The target was a Cro/Cl family transcriptional regulator.

Target sequence: MQIVLYQLRKQNDISQEKMADVIGKTSVSYRNKELGRTDFSSSEMFKIANFFHKSISEIFIDNTTQSVN

Starting nanobody, numbered sequentially along the chain: QVQLVESGGGLVQAGGSLRLSCAVSGRTVSTYVMGWFRQAPGKEREFVATIFPGDGFTLYADSVKGRFTISRDTAKNMVFLQMNSLKIEDTALYYCAVEDDSVPGEFGDDKGYAYWGQGTQVTVSS

A model of the two together, with the target as the first chain:
Amino acid sequence: MQIVLYQLRKQNDISQEKMADVIGKTSVSYRNKELGRTDFSSSEMFKIANFFHKSISEIFIDNTTQSVN
Amino acid sequence: QVQLVESGGGLVQAGGSLRLSCAVSGRTVSTYVMGWFRQAPGKEREFVATIFPGDGFTLYADSVKGRFTISRDTAKNMVFLQMNSLKIEDTALYYCAVEDDSVPGEFGDDKGYAYWGQGTQVTVSS
């Protein structure tokens, strides 16, 4: 799960639909990426980073350190 | 098919503790968003707790934070709700739910969950 991204979105009261619009995907696709089921592309990560005015490393965590089953 | 079966409900005195269990089949509890909800008579169903896939990040409704703990056992494919310091207002039918990866919805909202158990009754008496 992209926990920092989730927390940023919730702290700013932003919907999954709005974030999906930012990356040009469906709400379901965004939801699955935020949960860590599928990866964000480099392009999508840059769009999100620009949207929050932060660097990619401030928002996205390495999924290899998560307990993914 | 996806099935959820809650157990562990019952009658308990205020200030007491109770542990709810949810046996899940058709979905792996460590790879899907799992939640607990409750519905008191005459009220809308309300969010209680969520456990996220992977690292097991958790969310709680303000009304239960610090008293309730959601957890899971991946080997047994079960989800639990440990309820401590129970209050009369915690009396409700408690539901376990699992999300569907093809349906949109927020994780603290019942619209984010596609499959539900039948519920287990928790009654807190004075």
């Amino acid at each position: 799960m992209q926990i920092v991204l989730y927390q940023l979105r919730k702290q700013n009261d932003i919907s999954q639909e709005k974030m999906a619009d930012v990356i040009g995907k469906t709400s379901v696709s965004y939801r699955n990426k935020e949960l860590g089921r599928t990866d964000f592309s480099s392009s999508e990560m840059f769009k999100i980073a620009n949207f929050f005015h932060k660097s990619i490393s401030e928002i996205f965590i390495d999924n290899t350190t998560q307990s993914v089953n | 098919q996806v099935q959820l079966v809650e157990s562990g409900g019952g009658l308990v005195q205020a200030g007491g503790s109770l542990r709810l269990s949810c046996a899940v089949s058709g979905r792996t509890v460590s790879t899907y968003v799992m939640g607990w909800f409750r519905q008191a008579p005459g009220k809308e169903r309300e969010f209680v707790a969520t456990i996220f896939p992977g690292d097991g990040f958790t969310l709680y409704a303000d009304s239960v934070k610090g008293r309730f703990t959601i957890s899971r056992d991946t080997a047994k494919n079960m989800v639990f709700l440990q309820m401590n310091s129970l209050k009369i207002e915690d009396t409700a039918l408690y539901y376990c739910a699992v999300e569907d990866d093809s349906v949109p919805g927020e994780f603290g909202d019942d619209k984010g969950y596609a499959y539900w158990g039948q519920g287990t009754q928790v009654t807190v008496s004075s």

All structures and effects on binding described here were computed, and none was measured.

In round 1, the binder mutation Pro53Ala was predicted to be harmful. Pro53, in CDR2, had rested against target Leu35, and with alanine no reliable binding pose emerged. The proline ring may have both supplied a nonpolar contact and held the loop in shape. The starting design remained the parent.

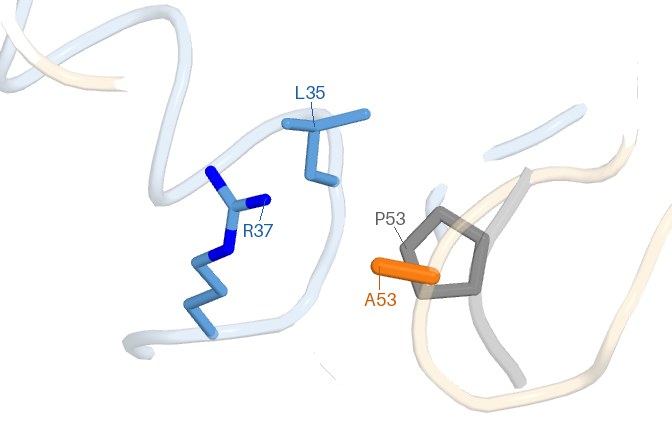
Pro53Ala beside target Leu35 and Arg37, with the old side chain in gray, the new one in orange and target residues in blue. Throughout, dashed lines are the polar contacts of just the one model drawn; the description keeps to bonds found in a majority of the models.

Round 2 introduced Phe52Met/Pro104Ala, which was predicted to be strongly helpful. In CDR2, Met52 kept the phenylalanine's contacts with target Met1 and Leu35, while in CDR3, Ala104 lay against target Ser27 instead of Val28. Binder Asp55 also gained a hydrogen bond to the backbone of target Met1. More flexible residues may have let the loops settle better, although neither mutation could be credited alone. This variant became the parent.

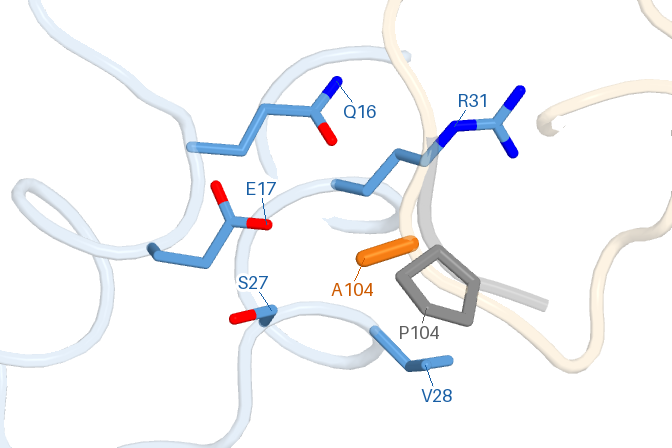
Pro104Ala with target Gln16, Ser27, Val28 and Arg31.

Phe57Pro/Leu59Lys, in round 3, was predicted to be very harmful and was discarded. In the parent's CDR2, Phe57 had covered target Met1, Ile3 and Tyr6, and Leu59 had also touched Tyr6. The variant could not be placed with confidence. Removing an aromatic ring, constraining the backbone and adding a charge probably suited this nonpolar patch poorly.

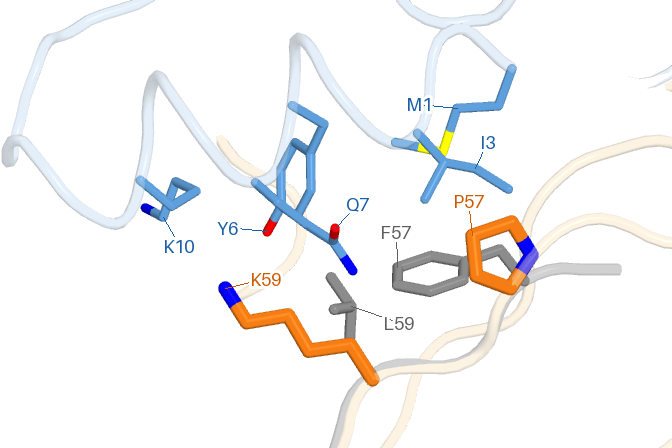
Phe57Pro/Leu59Lys overlaid on the parent's pose, near target Met1, Ile3 and Tyr6.

Round 4 tested Phe57Ile/Ser102Tyr, a pair predicted to be harmful. Ile57 still reached target Met1 and Ile3 but lost Tyr6, whereas CDR3 residue 102 only grazed target Val28 as either serine or tyrosine. The lost aromatic contact was a plausible cause, and the parent was retained.

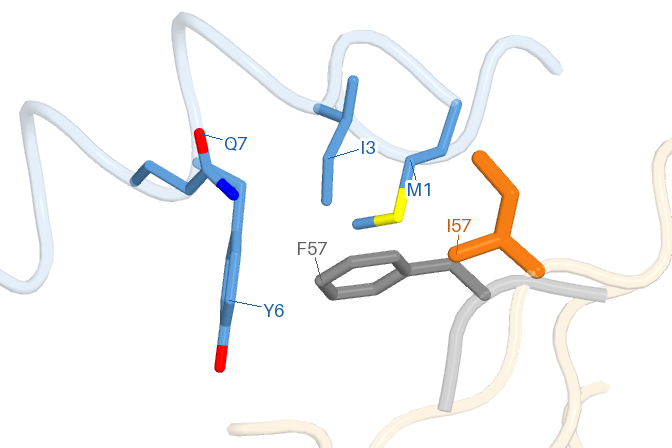
Phe57Ile with target Met1, Ile3, Tyr6 and Gln7.

In round 5, Val33Ile/Gly105Thr was also predicted to be harmful. Ile33, in CDR1, preserved the contact with target Leu35, and Thr105, in CDR3, preserved backbone hydrogen bonds to target Gln16 and Arg31. Elsewhere, binder Ala104 gained target Val28, but binder Pro53 and Glu106 lost their packing against Leu35 and Gln16, respectively. The added bulk may have displaced these neighbors, and neither mutation was kept.

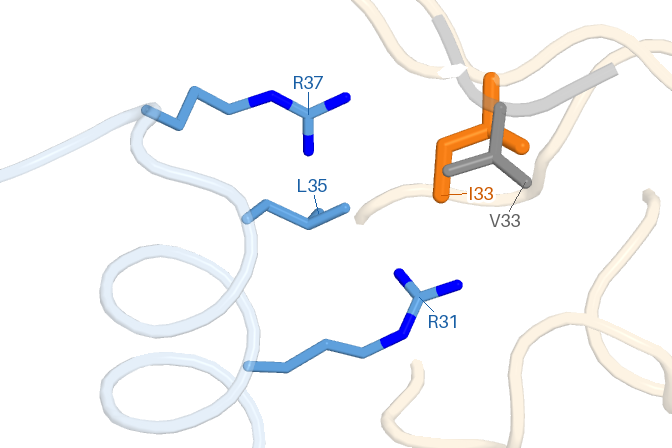
Val33Ile with target Arg31, Leu35 and Arg37.

The round 6 mutations, Val103Asn/Phe107His, were predicted to be severely harmful and were dropped. Within CDR3, Val103 had only brushed target Val28 and Arg31, but Phe107 had nestled among target Met1, Tyr6, Arg31 and Leu35. No dependable pose was found for the variant. Placing a smaller, more polar ring at such an enclosed position seemed the likelier cause.

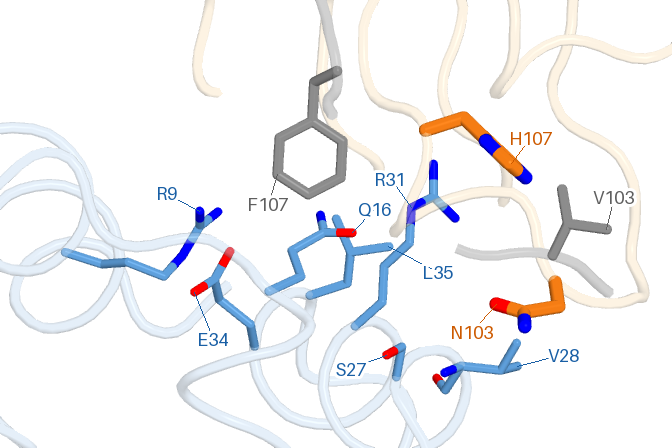
Val103Asn/Phe107His overlaid on the parent's pose, near target Val28, Arg31, Glu34 and Leu35.

Round 7 combined Phe57Tyr/Gly105Ala and was predicted to be harmless, with no clear gain. Tyr57 retained the phenylalanine's packing and added a hydrogen bond to target Gln7, while binder Asp55 and Ala104 picked up contacts with target Met1 and Val28, respectively. Ala105 still bonded to target Arg31, but target Gln16 lost both its hydrogen bond to this position and its contact with binder Glu106. Gains and losses may have canceled, and the parent stayed unchanged.

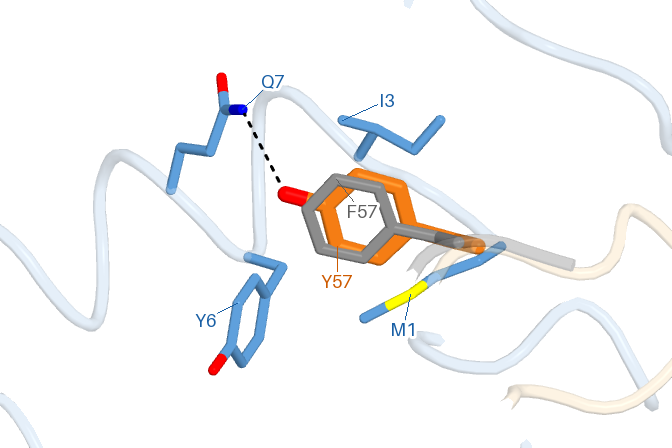
Phe57Tyr with target Met1, Ile3, Tyr6 and Gln7.

Asp55Asn, in round 8, was predicted to be neutral and was not adopted. The hydrogen bond from this CDR2 residue to the backbone of target Met1 gave way to glancing contacts with target Met1 and Asn63. That bond therefore appeared to contribute little.

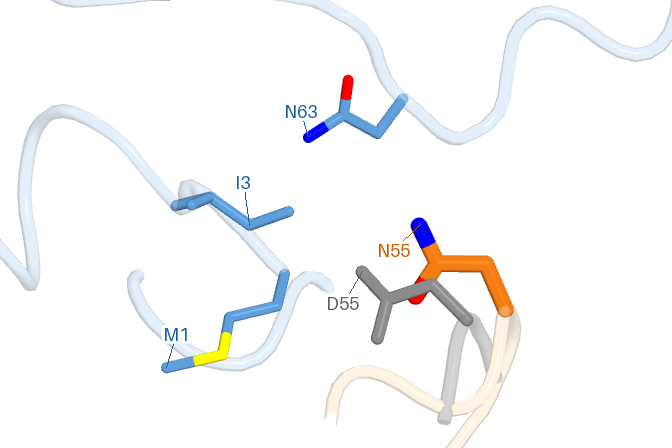
Asp55Asn with target Met1, Ile3 and Asn63.

In round 9, Phe107Tyr was predicted to be helpful. The ring still lay among target Met1, Tyr6, Arg31 and Leu35, and the residue now formed a hydrogen bond with target Glu34. Binder Asp55 also gained packing against Met1. Tyrosine probably suited the site because its hydroxyl could reach a carboxylate without sacrificing the aromatic contacts. The mutation was carried into the new parent.

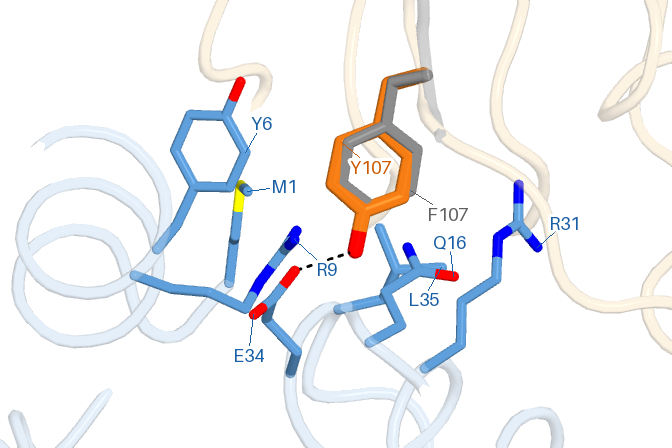
Phe107Tyr with target Met1, Tyr6, Arg31, Glu34 and Leu35.

Round 10 tested Asp101Glu/Tyr107Phe, which was predicted to be harmful and was set aside. In CDR3, where Asp101 had made only marginal contacts, Glu101 formed a backbone hydrogen bond to target Asn32 and leaned on target Arg37. Binder Gly112 also gained a backbone bond to target Arg31. However, Phe107 lost the bond to Glu34, and both it and binder Asp55 lost packing against Met1. The new contacts apparently did not make up for removing the hydroxyl.

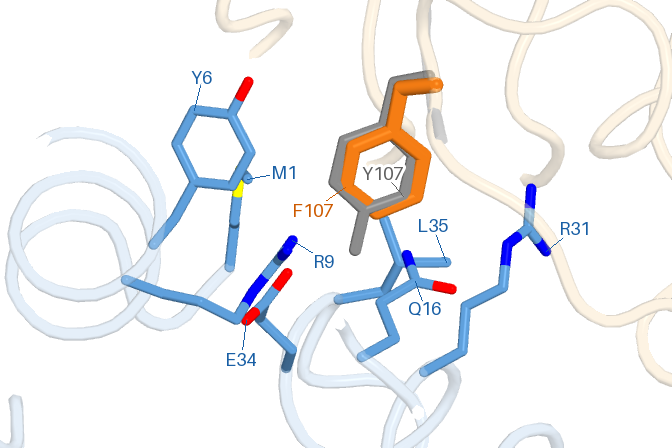
Tyr107Phe with target Met1, Tyr6, Arg31, Glu34 and Leu35.

Glu106Tyr, the mutation in round 11, was predicted to be highly harmful and was rejected. Glu106, in CDR3, had formed salt bridges with target Arg9 and Lys10 and rested against Gln16. Tyrosine gave no trustworthy pose, presumably because a bulky neutral ring could not replace a carboxylate paired with two positive charges.

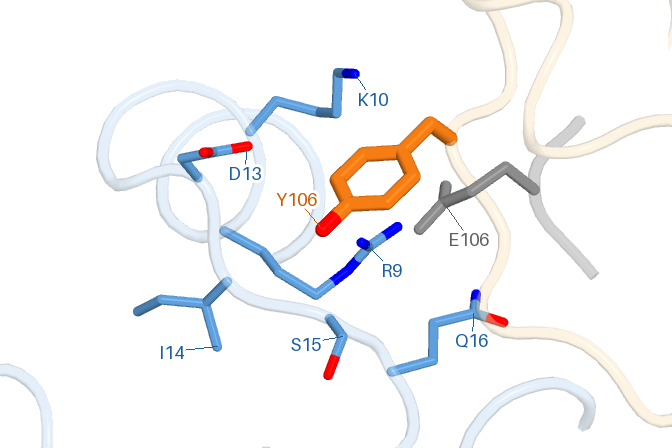
Glu106Tyr with target Arg9, Lys10 and Gln16.

In round 12, Glu106Leu/Gly112Asn was likewise predicted to be very harmful, leaving the parent in place. Again the complex could not be modeled reliably. Gly112, in CDR3, had scarcely contacted target Arg31 in this parent, so loss of the Glu106 salt bridges was the simpler explanation, though a cost from replacing glycine could not be excluded.

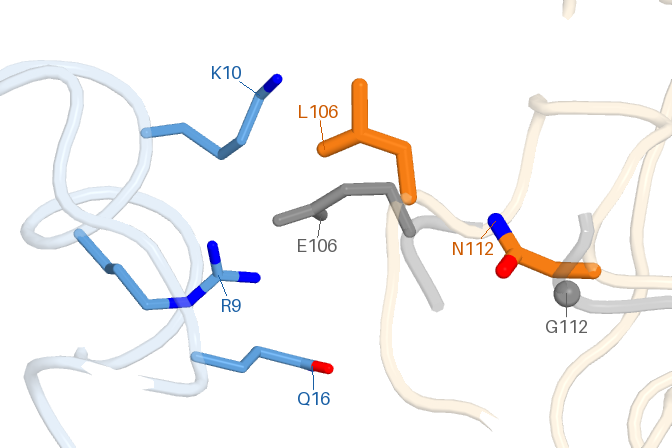
Glu106Leu/Gly112Asn with target Arg9, Lys10 and Gln16.

Round 13 introduced Glu99Gln, and the change was predicted to be strongly harmful. Glu99, in CDR3, had formed salt bridges with target Arg31 and Arg37. Gln99 still touched Arg31 and hydrogen-bonded to Arg37, and binder Asp100 and Val103 gained backbone bonds to Arg31. Because glutamine is nearly the same size as glutamate, the result pointed to the value of the negative charge. Glu99 was retained.

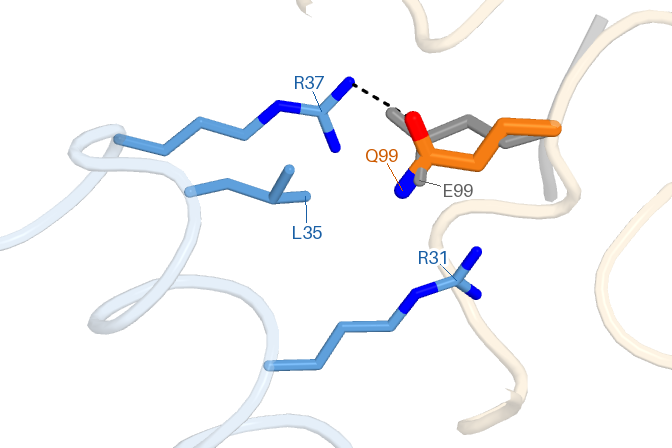
Glu99Gln with target Arg31, Leu35 and Arg37.

Asp55Gly/Glu106Asn, in round 14, was predicted to be severely harmful and was not kept. Gly55 had no persistent target contact, and Asn106 offered a hydrogen bond to target Arg9 in place of the salt bridges. Binder Tyr107 gained a bond to target Gln16, while binder Pro53 came away from target Leu35. As in rounds 11 and 12, the missing charge at position 106 was the probable cause.

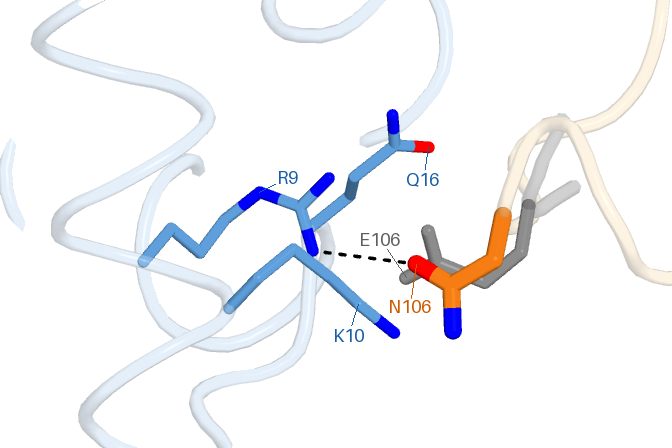
Glu106Asn with target Arg9, Lys10 and Gln16.

In round 15, Asp55Arg/Glu99Asp was predicted to be helpful. Arg55 exchanged the contacts with target Met1 for a salt bridge with target Asp62. Asp99 kept the bridges to target Arg31 and Arg37 and also packed against Arg31. Binder Asp100, Asp101 and Gly112 gained backbone hydrogen bonds to target Arg37, Asn32 and Arg31, respectively, while binder Thr31 lost its bond to Arg37. The benefit could have come from the new charge pair, from a closer CDR3 fit around the shorter acid, or from both. The pair was carried forward as the parent.

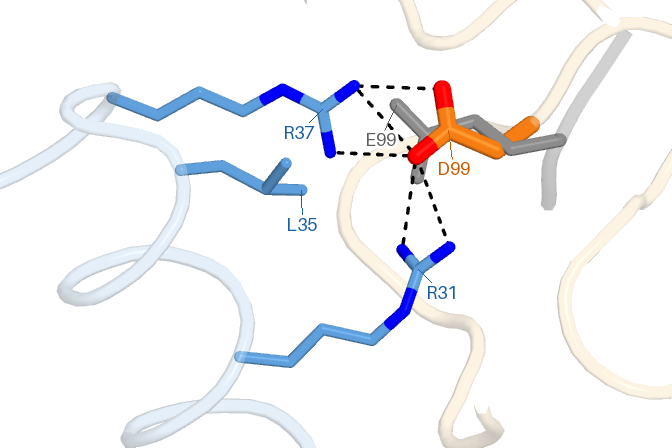
Glu99Asp with target Arg31, Leu35 and Arg37.

Round 16 tested Val33Gln/Tyr107Phe, a combination predicted to be harmful. Gln33 traded nonpolar contact with target Leu35 for a hydrogen bond to target Arg31. Phe107 kept its packing and touched target Glu34 but could no longer hydrogen-bond to it. The result agreed with a preference for tyrosine, although Gln33 may have contributed, and both mutations were dropped.

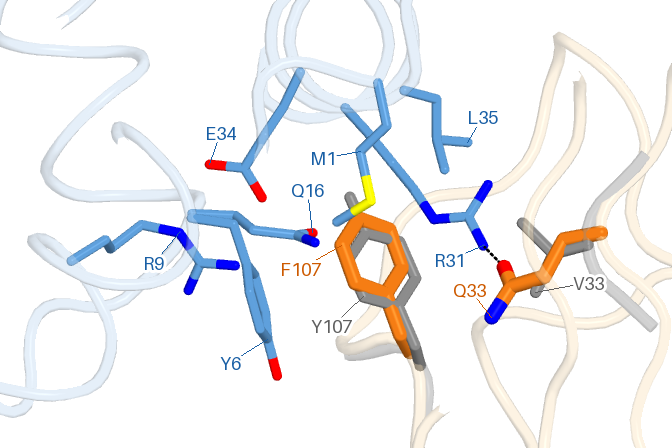
Val33Gln/Tyr107Phe with target Tyr6, Arg31, Glu34 and Leu35.

Phe57Leu/Asp99Gly, in round 17, was predicted to be harmful, and the parent stood. Leu57 still reached target Met1, Ile3 and Tyr6, but Gly99 lost the salt bridges and only skimmed target Arg31. Binder Thr31 and Val103 gained backbone bonds to target Arg37 and Arg31, respectively, binder Ala104 gained target Val28, and binder Tyr107 lost Met1. The missing charge probably mattered, although the contacts did not explain why the penalty was milder than for Glu99Gln.

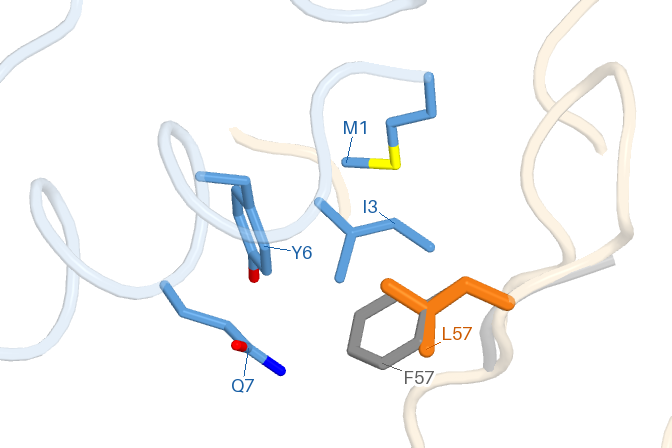
Phe57Leu with target Met1, Ile3, Tyr6 and Gln7.

The best design overall came from round 15 and carried Phe52Met/Asp55Arg/Glu99Asp/Pro104Ala/Phe107Tyr. Its interface was modeled with confidence, and it was predicted to be a large improvement on the starting nanobody.

Final sequence: QVQLVESGGGLVQAGGSLRLSCAVSGRTVSTYVMGWFRQAPGKEREFVATIMPGRGFTLYADSVKGRFTISRDTAKNMVFLQMNSLKIEDTALYYCAVDDDSVAGEYGDDKGYAYWGQGTQVTVSS

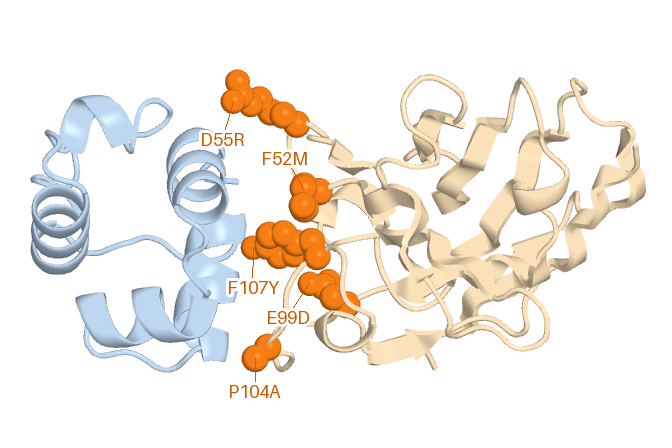
The whole final complex, with the target in pale blue, the binder in pale orange and side chains that differ from the start as orange spheres.

Overall, the predictions favored a binder whose CDR3 met the target's basic residues with two acids: Glu106 for Arg9 and Lys10, and aspartate or glutamate at position 99 for Arg31 and Arg37. At binder position 107 they favored tyrosine, which packed among target Met1, Tyr6, Arg31 and Leu35 while bonding to Glu34. The target's nonpolar surface was best covered by binder Val33 and Pro53 at Leu35, an aromatic residue at position 57 across Met1, Ile3 and Tyr6, and Leu59 at Tyr6. A small residue appeared to suit binder position 105, which bonded through its backbone. Met52 with Ala104, and Arg55 with Asp99, were favored as pairs whose individual contributions remained unresolved. The predictions argued against neutralizing either acid, replacing Pro53, or giving up the ring at position 57 or the hydroxyl at position 107, even when new hydrogen bonds appeared elsewhere.